Designing a nanobody against low molecular weight phosphotyrosine protein phosphatase

The target is a vertebrate low molecular weight phosphotyrosine protein phosphatase: MKRRVLFVCFGNTCRSPMAEAIFKKLVAERGISDQWDADSAGTSNFALGCQPDNRALGCLARHGLSSNHRGRQITKSDFMEFDYIFCMDTRNLSLLEQFSKDFVNAKAHPLLLGSLDPHEELIISDPFNGGSREYERAYEQCLRCIQAFLSTHS

The starting nanobody, numbered sequentially rather than by an antibody scheme: QVQLQESGGGLVQAGGSLRLSCAASGRTFSTYMFGWFRQAPGKEREFVAAINSGGDYSNYADSVKGRFTISRDNAKNTVYLQMNSLKPEDTAVYYCAAVDESLILPYYEYWGQGTQVTVSS

Modelled complex:
């Protein structure tokens, strides 16, 4: 039975598709793809049906990764079906907590992905208004957090 | 109470430009995201562009990237779609839509009536 992880940011175009791609890479490298599924979503429908931002795709490509994700908004059913829901910043978290406050029998509650960072960088900031350095930083923060997650949940 | 009204549509030759406007009334939309959608005859409505409440994020369908620009003027409660290098396949009714981004809603709350854009070859 696969455990399921959902990564969430505002638009589902930058941080969360990168985190999803990184997760899929790491489980494949560890030979545990049959134990884990991953997806990503946004708190908004900002990029409904769209591919990730070209700068996020560029960042993934520099690390040998790609994404065929199409943007979507998180739903109530995601809280019932996913075992873990990780978001990127405190604005994401506040919205998700308010959205899910009355959900009965939810499988997951939202947590900051950065809470897992051994470097203690709690917030994975939105790289949208930055350059390639900001995308690389978000990539590296997601990588550290997901590595830490998998090391404690194997 | 809340109304969105599109304007600026019309007939234009291929390669030309149009600027659509979407005027919002009935409240201030400071926490609202806006989107442009279009529907050609016999086709499903499709996403064109979106802009967040602060105006610092914008996103575009692949078919329009590099040709269309969404912008907003929060003081006027107005959103714009600048359409350059128009093609016959851009012919459609264009709709403005809005949703409060401070909430997680699975749909856009408000829609305009649409404005026709026709691109002749």

All structures here were computed, not measured, so every effect on binding is a prediction.

1. The first mutant was Ser102Glu, in the binder's CDR3, where the serine only grazed the target's Leu95. The predicted verdict on binding was favorable. Glu102 formed a salt bridge with Arg91 on a target helix, probably because its longer, negatively charged side chain could reach a partner that serine could not. This mutant became the parent, the design on which further edits were made.

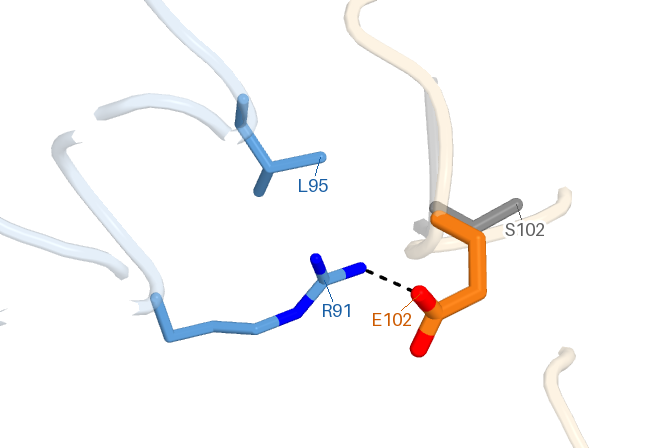
Ser102Glu beside the target's Arg91 and Leu95, with the old side chain in gray, the new one in orange and target residues in blue. Each close-up shows one of several predicted models, with close polar atoms joined by dashes; the discussion ignores those that don't recur across predictions.

2. Pro106Ser replaced a CDR3 proline that lightly touched the target's Asn45 and Gln73. This mutant was predicted to underperform the parent by a wide margin and was dropped. It could not be placed reliably on the target. Such light contacts hardly explain the loss, but proline restricts the backbone, and it may have held the loop in a binding shape.

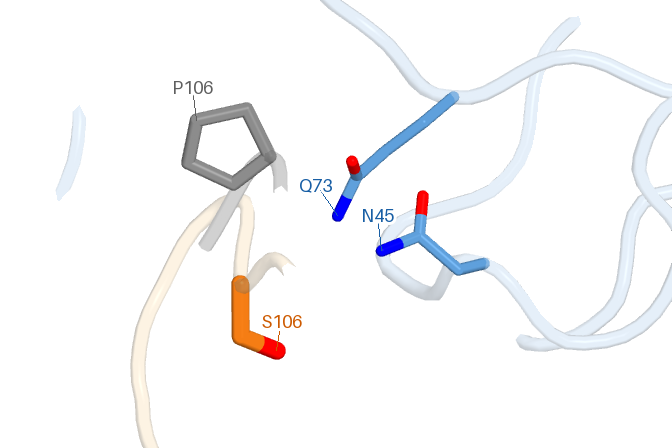
Pro106Ser, laid onto the parent's pose, with the target's Asn45 and Gln73.

3. Next along CDR3 came Tyr107Trp, at a residue that just brushed the target's Asn45. The edit yielded a much looser binder in the prediction and was not kept. No dependable binding arrangement emerged. The tyrosine had little contact to lose, so the larger indole ring may have crowded the interface or the loop itself.

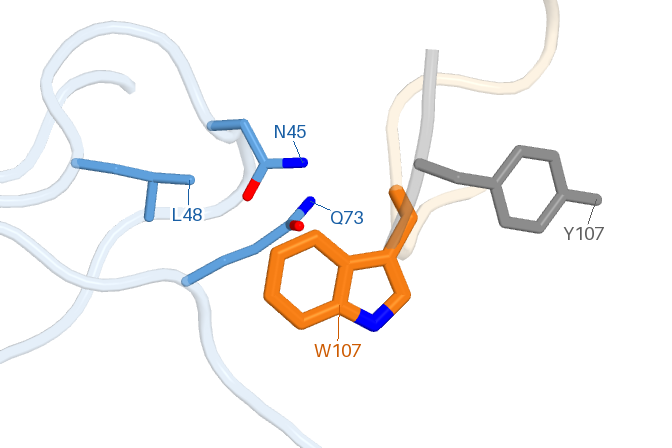
Tyr107Trp with the target's Asn45, Leu48 and Gln73.

4. Ala50Ser added a hydroxyl to a CDR2 alanine that rested against the target's Phe46. Here the computed verdict was strongly unfavorable, and the alanine stayed. The mutant's position on the target was uncertain. One plausible reading is that this is a snug, nonpolar spot, with little tolerance for an extra atom or an unpaired polar group.

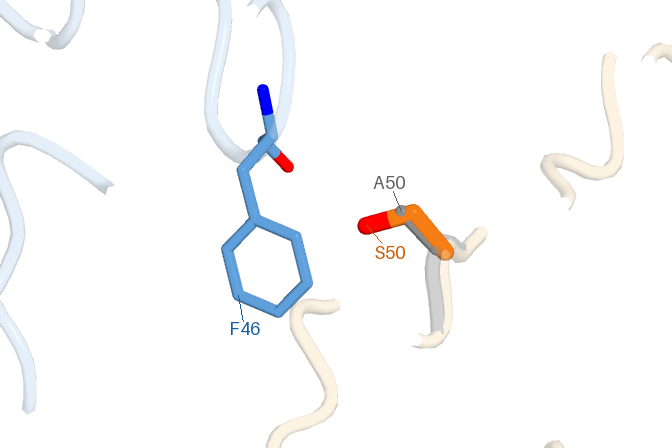
Ala50Ser, laid onto the parent's pose, with the target's Phe46.

5. Ile104Thr altered the CDR3 residue that nestled among the target's Thr43, Gln73, Ile74, Leu95, Leu96 and Phe99. The binder carrying it fell far short of the parent in predicted binding and was set aside. It had no convincing bound structure. Threonine is branched like isoleucine but smaller and polar, so it probably filled this largely hydrophobic pocket poorly.

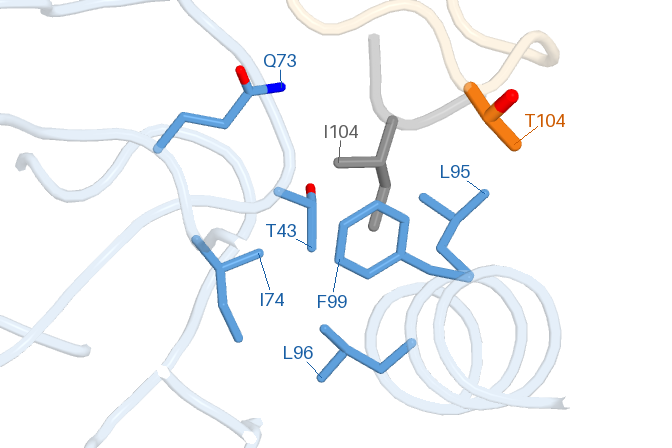
Ile104Thr, laid onto the parent's pose, with the target's Thr43, Gln73, Ile74, Leu95, Leu96 and Phe99.

6. Leu105Arg changed the neighboring CDR3 residue, whose backbone hydrogen bonded to the target's Asn45 and Gln73. Applied to the parent, it gave a far weaker predicted binder, so leucine was retained. The modeled complex was too uncertain to read. Arginine could in principle make the same backbone bonds, which suggests that its length or charge disturbed the loop that presented them.

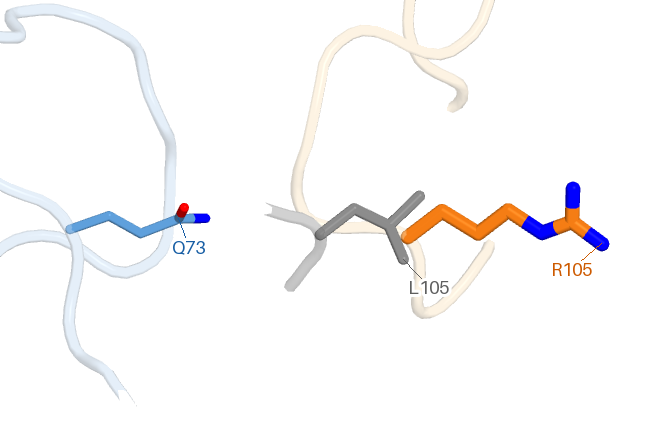
Leu105Arg, laid onto the parent's pose, with the target's Gln73.

7. Glu101Tyr swapped out a CDR3 glutamate that lay against the target's Phe10. The predicted effect on binding was sharply negative, and the edit was discarded. There was no trustworthy pose in which to look for ring stacking. Tyrosine may have been too bulky, or the negative charge may have mattered near the target's Arg91, which Glu101 had paired with in the starting design.

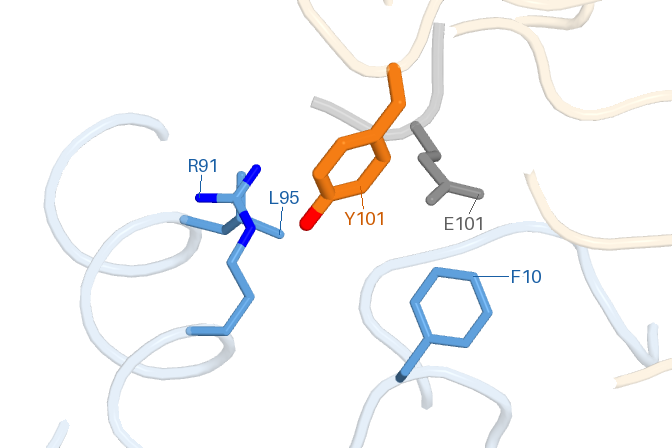
Glu101Tyr, laid onto the parent's pose, with the target's Phe10, Arg91 and Leu95.

8. Ile104Met returned to the CDR3 isoleucine seated in the target pocket around Ile74, Leu95, Leu96 and Phe99. This mutant was computed to bind far less well than the parent and was not carried forward. Met104 still touched the target's Thr43, Leu95 and Phe99 and made a backbone hydrogen bond to Gln73, but it lost Ile74 and Leu96. Taken with the threonine result, this suggested that the pocket needed both isoleucine's hydrophobic bulk and its branched shape.

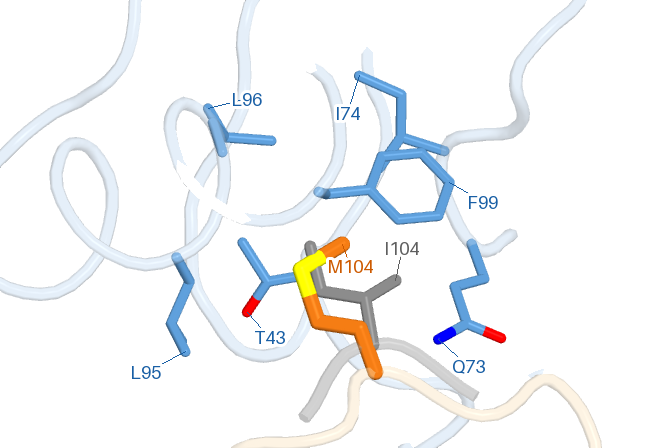
Ile104Met with the target's Thr43, Gln73, Ile74, Leu95, Leu96 and Phe99.

9. Ala50Trp put a large aromatic where the CDR2 alanine met the target's Phe46. The modeled result was a much looser binder, and the parent stood. The mutant found no well-defined seat on the target. With both serine and tryptophan faring badly, the space beside Phe46 seemed to suit only a very small nonpolar group.

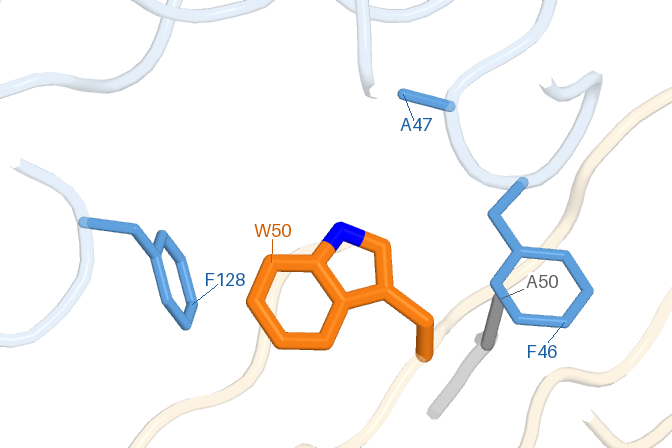
Ala50Trp with the target's Phe46, Ala47 and Phe128.

10. Tyr57Arg replaced a CDR2 tyrosine that sat against the target's Phe10, Phe46 and Phe128 and hydrogen bonded to Thr13. The prediction was favorable, and this mutant became the new parent. Arg57 kept the Thr13 bond and the Phe128 contact, gave up Phe10 and Phe46, and formed a salt bridge with the target's Asp126. That charge pairing apparently outweighed both the lost packing and a close approach to the target's like-charged Arg15.

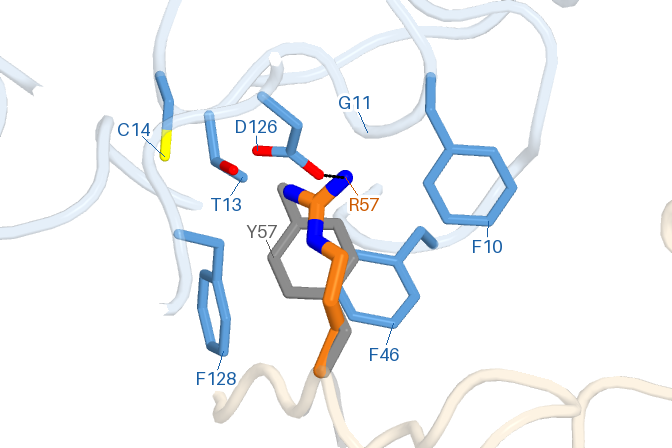
Tyr57Arg with the target's Phe10, Thr13, Phe46, Asp126 and Phe128.

11. Tyr107Asp revisited the CDR3 tyrosine at the fringe of the target's Asn45. This mutant roughly matched the parent in predicted binding, so the tyrosine stayed. Asp107 made the same faint contact with Asn45. The aromatic ring thus looked dispensable, and the earlier trouble with tryptophan was more likely a matter of excess bulk.

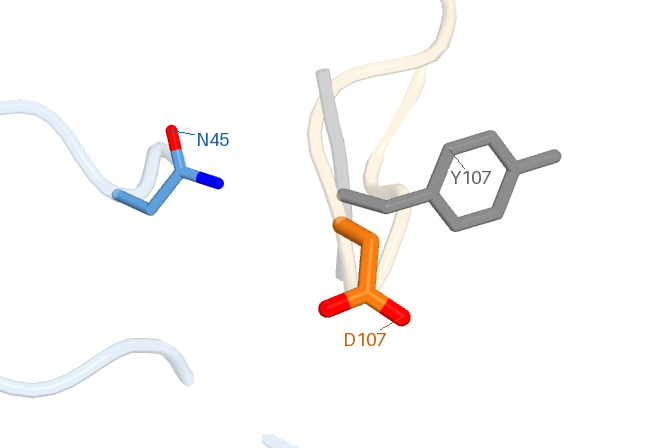
Tyr107Asp with the target's Asn45.

12. Asn52Tyr enlarged a CDR2 residue that leaned on the target's Phe10. It produced a far looser binder in the model and was left behind. Tyr52 touched both Phe10 and Phe46 of the target, but elsewhere the binder's Met33, in CDR1, lost its contact with the target's Asn45. The ring may have nudged the two proteins out of register, costing more than its added contact gained.

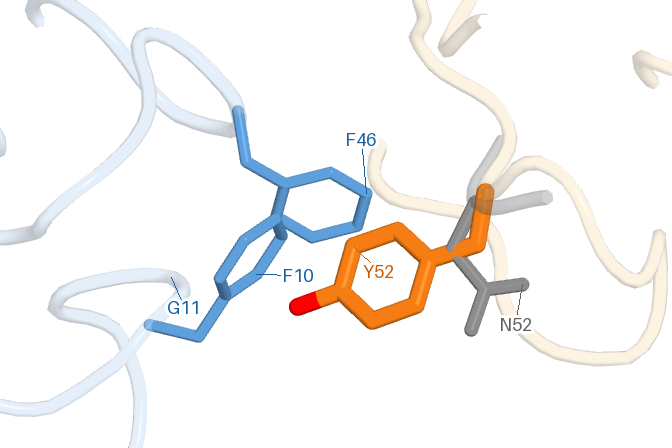
Asn52Tyr with the target's Phe10, Gly11 and Phe46.

13. Arg57Lys exchanged the CDR2 arginine, which paired with the target's Asp126, touched Phe128, hydrogen bonded to Thr13 and sat near Arg15. The computed verdict was favorable, and the mutant took over as parent. Lys57 kept the salt bridge and the Phe128 contact and regained packing against Phe46. The Thr13 bond was gone, but so was the close approach to Arg15. The slimmer lysine probably supplied the useful charge with less repulsion.

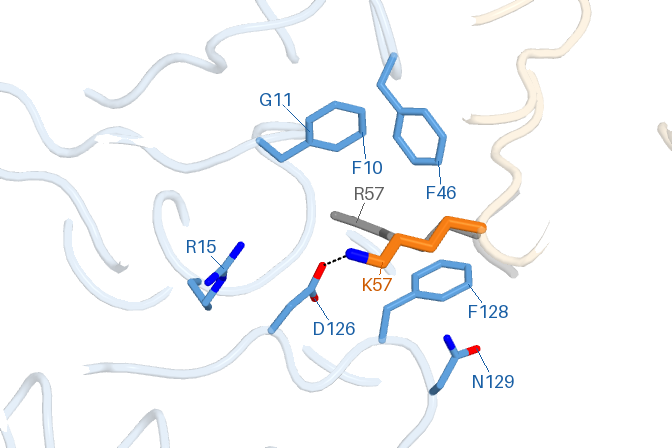
Arg57Lys with the target's Phe10, Arg15, Phe46, Asp126 and Phe128.

14. Ser58Asp placed a negative charge on a CDR2 residue that only skimmed the target's Phe46 and Phe128. The binder carrying it was predicted to perform about as well as the parent, and the edit was not adopted. Asp58 kept the same marginal contacts and found no charged partner, which likely explains why little changed.

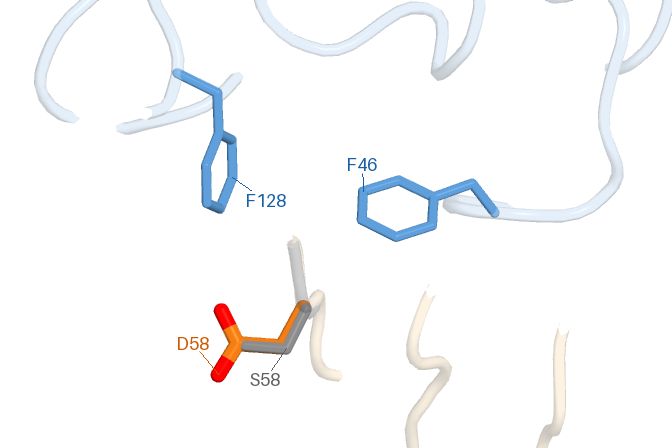
Ser58Asp with the target's Phe46 and Phe128.

15. Ser58Tyr put an aromatic ring at that same CDR2 serine on the edge of the target's Phe46 and Phe128. It yielded a binder predicted to be about equivalent to the parent, and serine was kept. Tyr58 settled against Phe128, and the binder's Asp56 gained a backbone hydrogen bond to the target's Asn129. These additions brought no clear benefit, perhaps because position 58 lay at the rim of the interface.

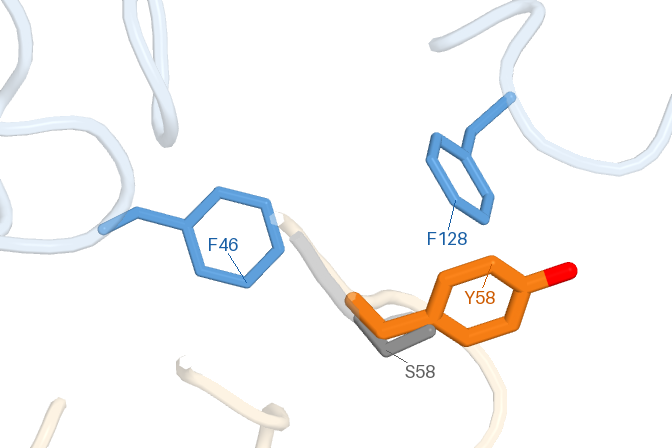
Ser58Tyr with the target's Phe46 and Phe128.

16. Asn52Trp introduced the largest side chain where the CDR2 asparagine met the target's Phe10. The predicted verdict was heavily unfavorable, and the asparagine remained. No credible bound pose was found. Together with the tyrosine result, this pointed to too little room for a large ring beside Phe10.

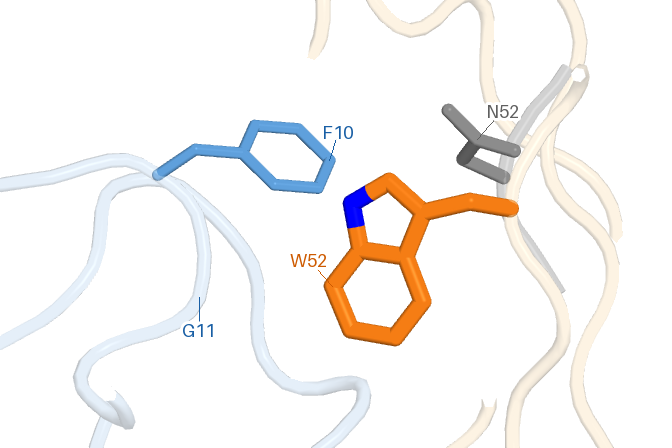
Asn52Trp with the target's Phe10 and Gly11.

The best design overall was the parent from mutant 13, which carried Tyr57Lys + Ser102Glu relative to the start. It was predicted to bind far better than the starting nanobody, and its interface was modeled with confidence.

Its sequence: QVQLQESGGGLVQAGGSLRLSCAASGRTFSTYMFGWFRQAPGKEREFVAAINSGGDKSNYADSVKGRFTISRDNAKNTVYLQMNSLKPEDTAVYYCAAVDEELILPYYEYWGQGTQVTVSS

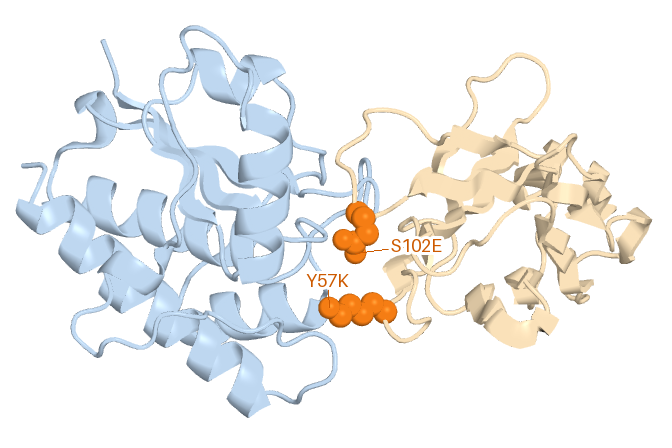
The whole final complex, with the target in pale blue, the binder in pale orange and the side chains that differ from the start as orange spheres.

For this target, the predictions favored a closely fitted nonpolar core with complementary charges around it. Binder position 104 did best as isoleucine, filling the pocket formed by the target's Ile74, Leu95, Leu96 and Phe99. Beside it, Leu105 and Pro106 were worth preserving, probably to hold the backbone hydrogen bonds to the target's Asn45 and Gln73. Near the target's Phe46 and Phe10, the models preferred the binder's compact Ala50 and Asn52, along with Glu101.

Both predicted gains involved charge: a glutamate at binder position 102 facing the target's Arg91, and a positive residue at 57 facing Asp126, preferably lysine given the nearby Arg15. The binder's Met33, Phe47, Asp56, Asn59, Tyr108 and Asp62, which paired with the target's Arg70, also made contacts but were never varied. Position 58 accepted aspartate or tyrosine, and 107 accepted aspartate, all without predicted gain. The predictions argued against large aromatics at 50, 52 and 101, tryptophan at 107, serine at 50 or 106, arginine at 105, and a smaller polar or unbranched side chain at 104.